The target was a bacterial antibiotic biosynthesis monooxygenase.

Target sequence: MTGRTRVMLFVQAPEGERSTIEELYRQISGVLEGTPGLVRNELLHSCAKATDFVVLSEWESLESFRAWERGPVHRGKTLESLRQYTTGAAFYEVLAAYGCSPSRE

Starting binder sequence: QNVEEREVTITKEVDGRTYTLTARGRYFRDGSFIFDLYLDYDENGVISEEELDAELEELQREFESQ

Backbone model:
């Protein structure tokens, strides 16, 4: 947990294009399977602004994200389609985490 | 003001032949950046993936130092 990197990719699209973002993300999630160092990836939609989305990922390290960024998946057409909607990014190191598992076992 | 784009092109020689790699980085207001990487050469076997990875890593470092 400590030392993991959270990557936020800020995405904006016109209100009528929400399903386009969801479909692009579905395609991206397919090519991300098995990525070394990728812990989690999520698509978030703003509760306040219908045009605003975040692709939120967690990586074992910033270096693992940068290595993936150099790789053939990121250079491919699937990720290229998202770039036109990307308006920002942010990078954070996880300093502490508390897990509240909802598991019902 | 909030987004700055930079493009860097590296020309390398391998066995007397020249190839070109191009990377575009986007810098954001908080100093973070992402790469929009693309290649400007024929992928039919001039450079290995390992060599390409090393060259692209060098480009990333150049963007980070700026």

All structures and binding effects described here came from computation rather than experiment.

## Mutant 1

F28L+D36E scored far below the parent sequence, at this stage the starting binder. Phe28, on the binder's second strand, had rested against target Thr87, Gly88 and Ala89, while Asp36, on its third, formed a salt bridge with target Arg83. The mutant could not be placed reliably on the target. Losing the flat ring or lengthening the acid might have been responsible.

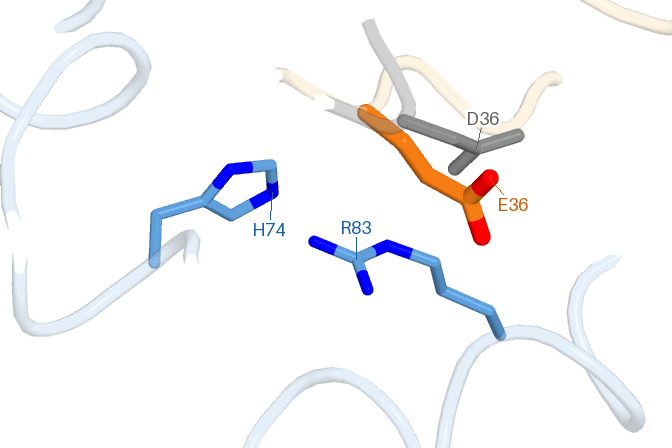
D36E superimposed on the parent pose near target His74 and Arg83, with the old side chain gray, the new one orange and target residues blue. Each close-up shows one of several predicted models, with close polar atoms joined by dashes; only those that persist from model to model count as bonds in the text.

## Mutant 2

F33M+L37Y+E49Y+E57K was expected to be a much weaker binder. On the binder's third strand, Phe33 had contacted target Arg66, and Leu37 lay against target Arg70 and Arg75. In its helix, Glu49 had paired with Arg75 and Glu57 touched Arg70. No dependable complex emerged. Removing acids that faced this arginine-rich surface was one possible cause.

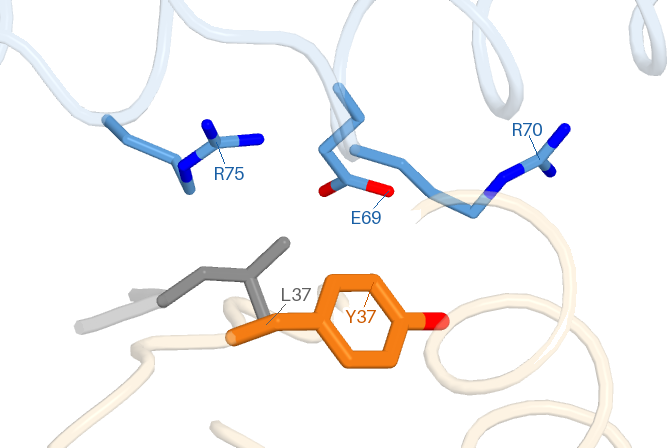
L37Y overlaid on the parent pose, with target Glu69, Arg70 and Arg75.

## Mutant 3

With R26F+D30L, predicted binding was far weaker. Binder Arg26, on the second strand, had hydrogen-bonded to the backbone of target Arg83 and Thr86, which a phenylalanine side chain cannot do. Binder Asp30, in a loop, had only grazed target Ala89 and Ala90. The mutant's placement was uncertain, so neither edit could be blamed individually.

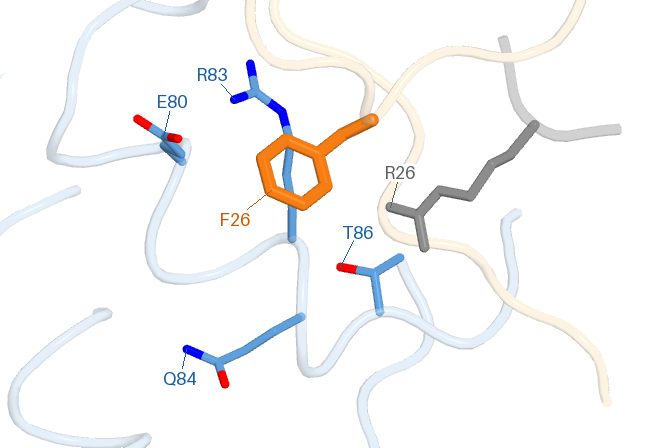
R26F superimposed on the parent pose beside target Arg83, Gln84 and Thr86.

## Mutant 4

I34L+L39V scored above the parent sequence and replaced it. Both edits lay on the binder's third strand. Ile34 had merely brushed several target residues, whereas Leu34 settled against target Leu9 and Ala89. The shorter Val39 gave up most of the contact Leu39 had made with target Arg75. Leucine branches farther from the backbone than isoleucine, and its better fit to the nonpolar patch was the likelier source of the gain.

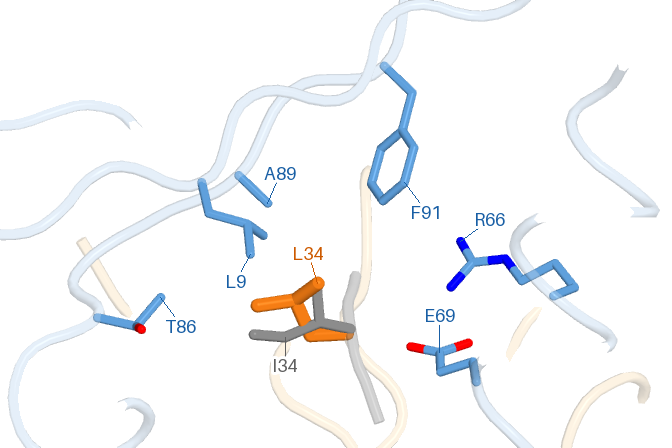
I34L among target Leu9, Arg66, Glu69, Thr86, Ala89 and Phe91.

## Mutant 5

S32Q+E57D made predicted binding much weaker. Binder Ser32, on the third strand, had hydrogen-bonded to the backbone of target Ala89 and sat against Phe91, while Glu57 in the binder's helix touched target Arg70. The mutant had no well-defined binding position. Glutamine may have been too bulky beside the target strand, though aspartate's shorter reach and lower helix propensity could also have mattered.

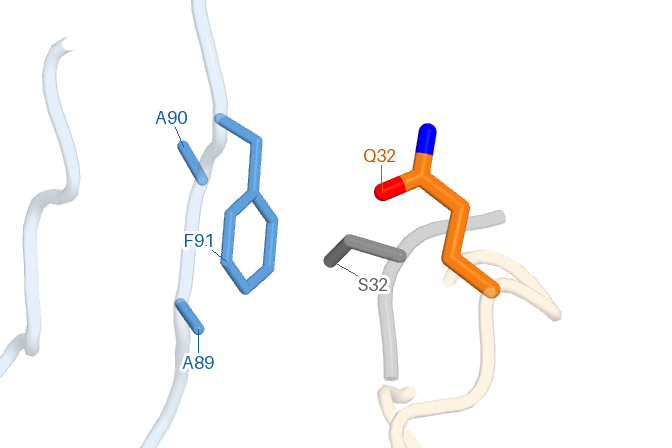
S32Q laid over the parent pose, with target Ala89, Ala90 and Phe91.

## Mutant 6

L56I+E57N was expected to be a weaker binder than the parent sequence. Both helix positions kept their contact with target Arg70, and Asn57 added a hydrogen bond to it. However, the salt bridge between binder Asp53 and Arg70 disappeared. The new bond may have been poor compensation, and both incoming residues generally suit a helix less well than those they replaced.

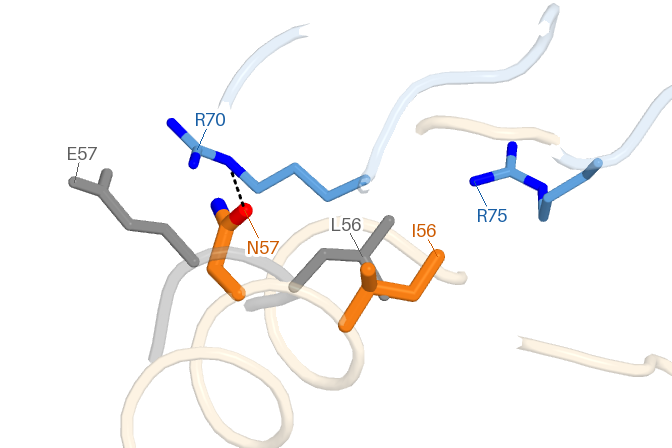
L56I+E57N beside target Arg70 and Arg75.

## Mutant 7

L34Q+D53N fell far below the parent sequence in score, and no trustworthy complex was obtained. Glutamine put a polar amide where binder Leu34 had met target Leu9 and Ala89. Asparagine removed the charge through which binder Asp53, in the helix, had paired with target Arg70. Either change could plausibly have undermined the interface.

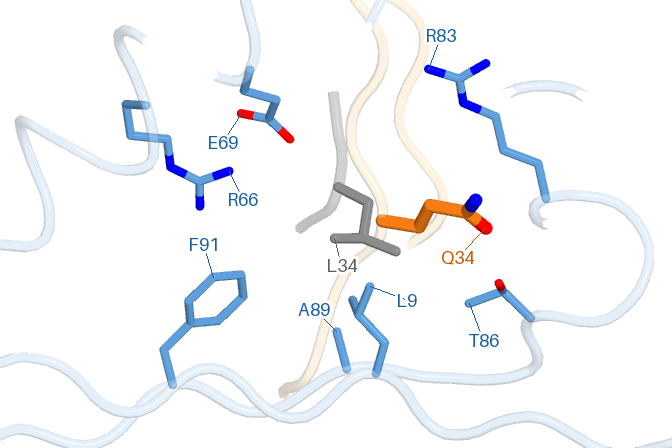
L34Q overlaid on the parent pose, with surrounding target residues including Leu9, Ala89 and Phe91.

## Mutant 8

Predicted binding was far weaker for Q1E+F28E+Q60E+E64D. The binder's N-terminal Gln1 had made a main-chain hydrogen bond with target Thr87, and Phe28 had covered target Gly88 and Ala89. In the binder's helix, Gln60 had hydrogen-bonded to target Arg66, Glu69 and Arg70, while Glu64 lacked a persistent partner. The mutant's position was unresolved. Replacing an aromatic ring with a charge against an uncharged strand seemed a likely liability.

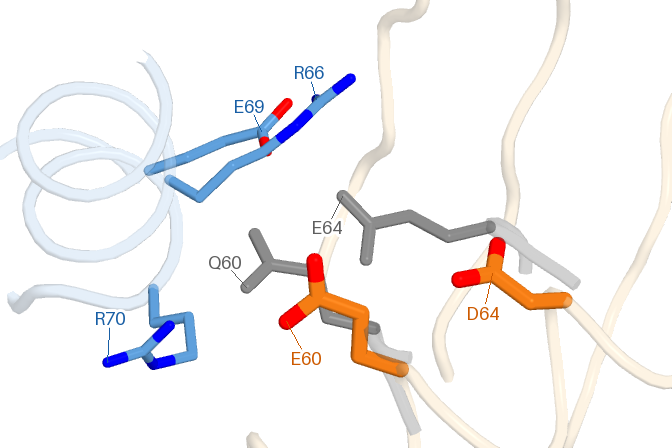
Q60E+E64D superimposed on the parent pose near target Arg66, Glu69 and Arg70.

## Mutant 9

L37I+D53I+L56M+E64F was expected to bind much more weakly. Binder Leu37, Asp53 and Leu56 had all converged on target Arg70, with Leu37 also reaching Arg75. The edits reshaped this cluster, removed the acid of its salt bridge and added a ring at the previously unengaged position 64. Without a reliable model of the complex, these effects could not be separated.

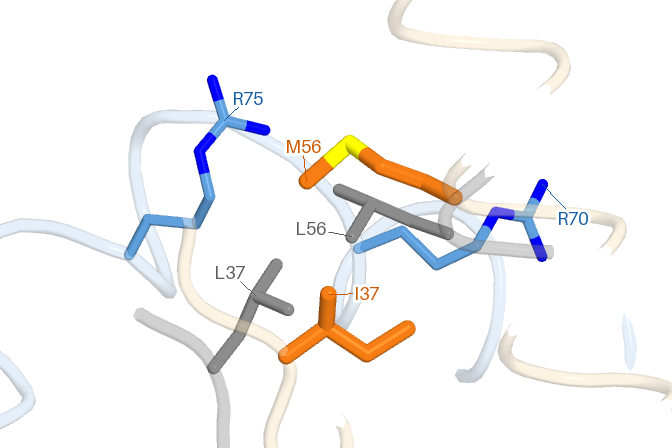
L37I+L56M laid over the parent pose, with target Arg70 and Arg75.

## Mutant 10

V8K+S32A gave stronger predicted binding and became the parent sequence. Position 8, on the binder's first strand, had no lasting target contact as either valine or lysine. Ala32 lost the serine's hydrogen bond to target Ala89 but nestled against both Ala89 and Phe91, suggesting that a small nonpolar group suited this spot. Elsewhere, binder Arg26 lost its bond to the target Thr86 backbone and came near the similarly charged Arg83, yet the mutant still came out ahead.

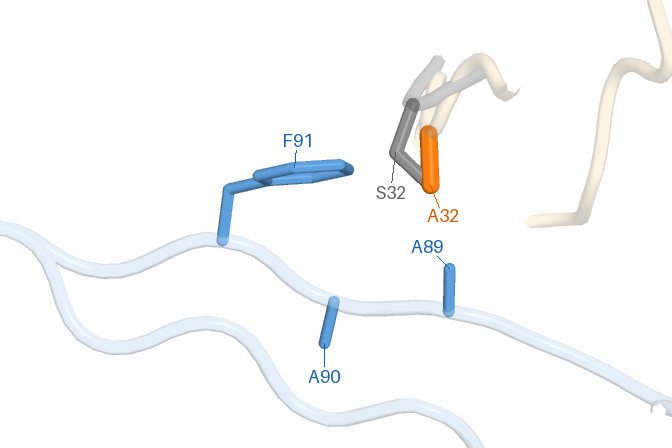
S32A next to target Ala89, Ala90 and Phe91.

## Mutant 11

L37F+E57K scored below the parent sequence. Binder Leu37 had been touching only target Arg75, and the larger Phe37 extended to Glu69 and Arg70 as well. Lys57, however, turned a salt bridge with Arg70 into a meeting of positive charges. Binder Asp53 stopped nestling against Arg70, and Gln60 lost its hydrogen bond to the target Arg66 backbone. These losses may have outweighed both the ring's wider coverage and the contacts regained by binder Arg26 and Gln60.

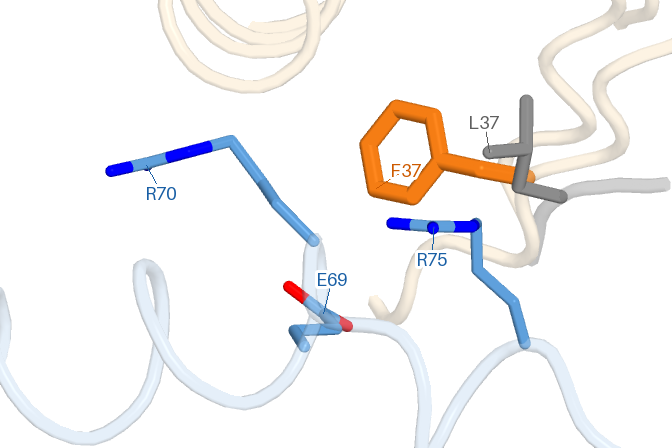
L37F with target Glu69, Arg70 and Arg75.

## Mutant 12

D30N+F33M+L37F+E57K was expected to be a stronger binder, and all its edits were carried forward. Asp30 in the binder's loop had made no consistent contact, but Asn30 hydrogen-bonded to the backbone of target Ala89. Met33 kept the main-chain bond to target Arg66 while giving up the phenylalanine's packing there. Phe37 lay against target Arg70 and Arg75, and Lys57 again faced the positive Arg70.

Because L37F+E57K alone had scored lower on the same parent sequence, the difference came from adding D30N+F33M. The new hydrogen bond offered a plausible explanation, although those two edits were not separated.

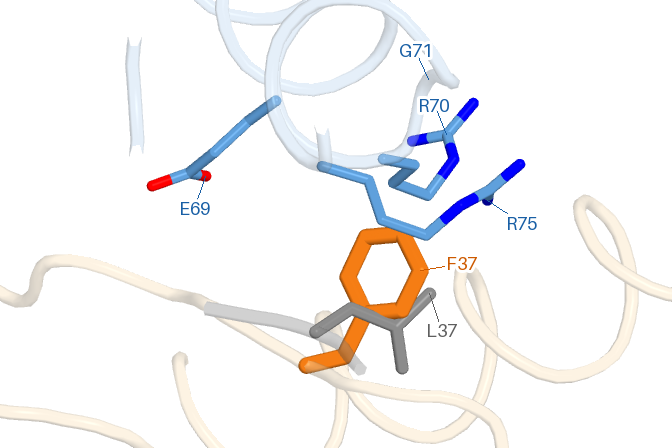
L37F alongside target Glu69, Arg70, Gly71 and Arg75.

## Mutant 13

For F35L+F37I+L56I+Q60R, predicted binding was much weaker, and the binder could not be positioned with any certainty. Binder Phe35 had lain against target Glu69 and bonded to it through the main chain, while Phe37, Leu56 and Gln60 surrounded target Arg70. The edits stripped the third strand of its rings at this site and introduced a positive charge beside target Arg66 and Arg70. Poorer packing and repulsion may both have contributed.

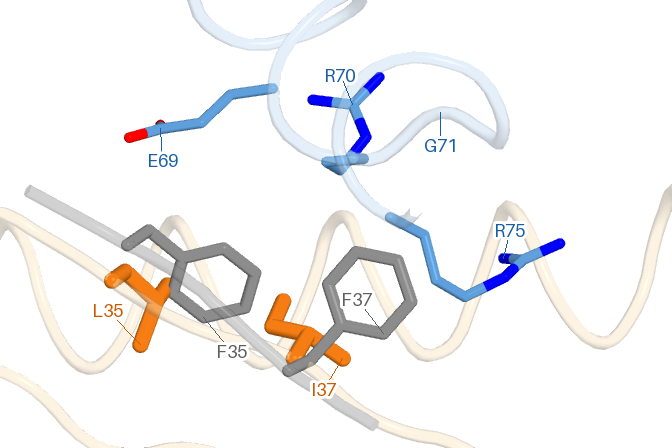
F35L+F37I overlaid on the parent pose near target Glu69, Arg70, Gly71 and Arg75.

## Mutant 14

F28Y+L34R scored far below the parent sequence. Binder Tyr28 preserved the phenylalanine's contacts with target Thr87, Gly88 and Ala89. Arg34 still touched target Leu9 and Ala89, and it added packing against Phe65 and Phe91, a salt bridge with Glu69 and a hydrogen bond to His74. This richer set of contacts did not explain the drop. One possibility was the cost of stripping water from a charged group in a largely nonpolar pocket.

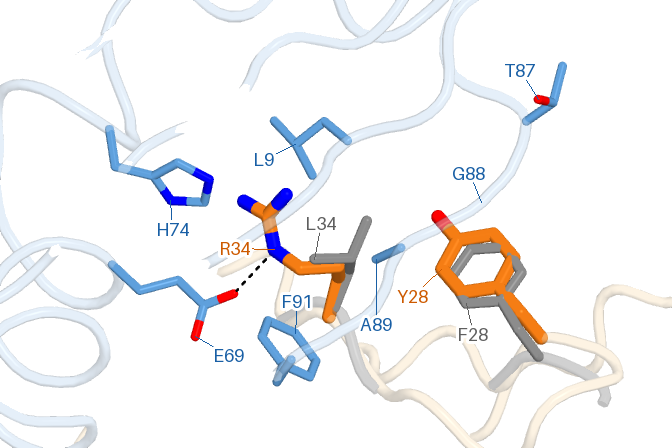
F28Y+L34R with target Leu9, Glu69, His74, Thr87, Gly88, Ala89 and Phe91.

## Mutant 15

Q1N+Q60E left predicted binding essentially unchanged, and the parent sequence was kept. Binder Asn1 made a main-chain hydrogen bond with target Thr87, which Gln1 had only skimmed. Glu60 still touched target Arg66 but exchanged the glutamine's hydrogen bonds for a salt bridge with Arg70, at the price of lying near the negative Glu69. The gains and losses appeared to cancel.

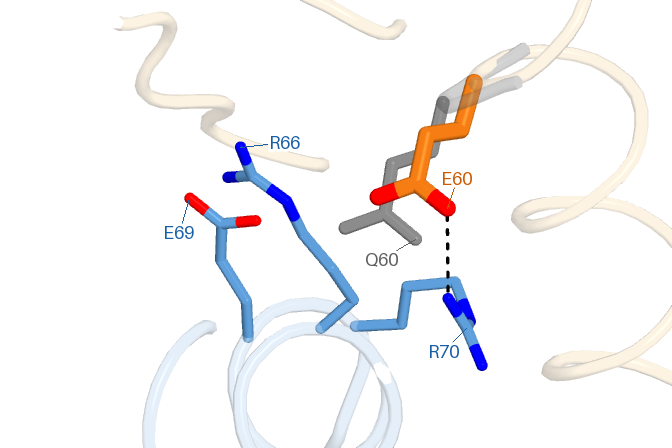
Q60E among target Arg66, Glu69 and Arg70.

## Mutant 16

D36E+Q60W was expected to be a far weaker binder, with no credible placement on the target. Binder Asp36 had rested against target Arg83, and Gln60 had fitted among target Arg66, Glu69 and Arg70. A bulky indole probably could not reproduce that polar network. D36E had also appeared in the poorly scoring mutant 1, so the longer acid remained suspect too.

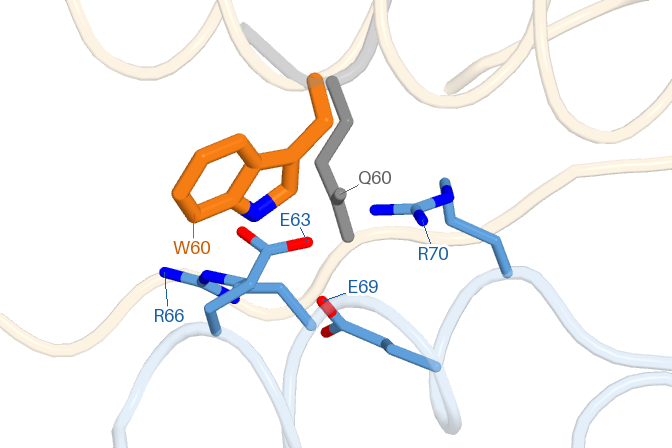
Q60W superimposed on the parent pose, with target Glu63, Arg66, Glu69 and Arg70.

## Mutant 17

Q1H+L34R+D53E+Q60G scored far lower than the parent sequence and yielded no reliable complex. Binder Gln1 had been marginal at target Thr87, but the other positions were well engaged. Arginine again displaced Leu34 from target Leu9 and Ala89, glutamate lengthened the acid paired with target Arg70, and glycine removed the Gln60 side chain while probably loosening the helix. The individual contributions remained unknown.

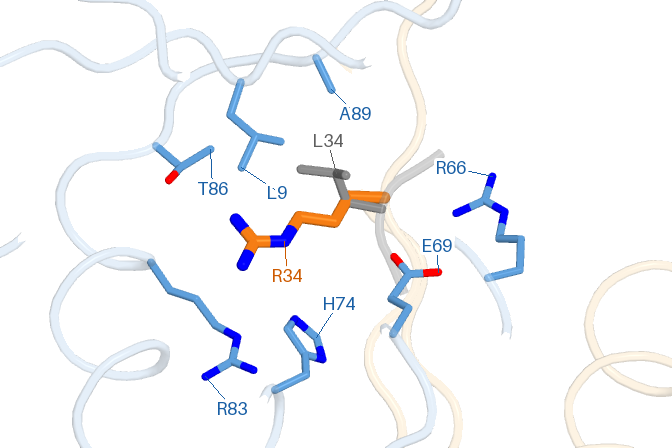
L34R laid over the parent pose among target residues including Leu9, Glu69, His74 and Ala89.

## Mutant 18

E51Q+Q60E scored about level with the parent sequence and was not adopted. Position 51, in the binder's helix, made no sustained target contact before or after the edit. Glu60 again traded the glutamine's hydrogen bonds for a salt bridge with target Arg70 and proximity to Glu69, while binder Val39 gained contact with target Arg75. Together with mutant 15, this suggested that glutamate was tolerated at position 60 without offering an advantage.

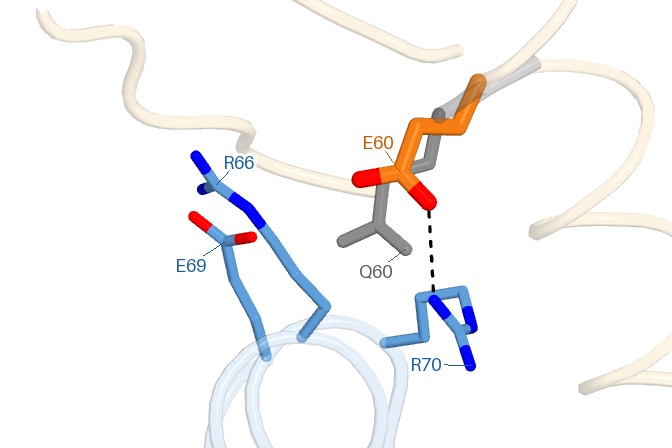
Q60E beside target Arg66, Glu69 and Arg70.

## Final design and target preferences

The best design was mutant 12, which carried V8K+D30N+S32A+F33M+I34L+L37F+L39V+E57K relative to the starting binder. Its predicted binding was far stronger than at the start, and its interface was modelled with confidence.

Final binder sequence: QNVEEREKTITKEVDGRTYTLTARGRYFRNGAMLFDFYVDYDENGVISEEELDAELKELQREFESQ

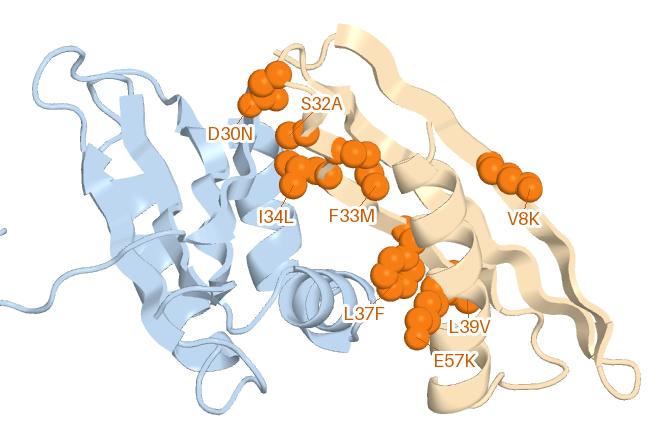
The whole final complex, with the target pale blue, the binder pale orange and side chains that differ from the start shown as orange spheres.

Along the target strand from Thr87 to Phe91 and at nearby Leu9, the predictions favored close, uncharged contacts. The binder supplied an aromatic ring at position 28, a hydrogen-bonding asparagine at 30, a small alanine at 32 and a leucine at 34. Every mutant with glutamine or arginine at 34 scored far lower, even when the arginine made additional contacts.

Against the target's helical surface, the favored arrangement combined main-chain hydrogen bonds from binder Met33 and Phe35 to Arg66 and Glu69 with nonpolar packing by Phe35, Phe37 and Leu56. Binder Glu49, Asp53 and Glu64 paired with target Arg75, Arg70 and Arg66, respectively, and binder Asp36 lay against target Arg83. Position 60 was best served by glutamine or glutamate. Lys57 was accommodated beside Arg70 but was never shown to help.

The predictions argued against polar side chains at 34, replacing the acids at 49 and 53, lengthening the side chains at 32 or 36, removing the ring at 28 or 35, and placing arginine, tryptophan or glycine at 60. Because every mutant combined edits, these preferences were inferred from groups of changes rather than established one residue at a time.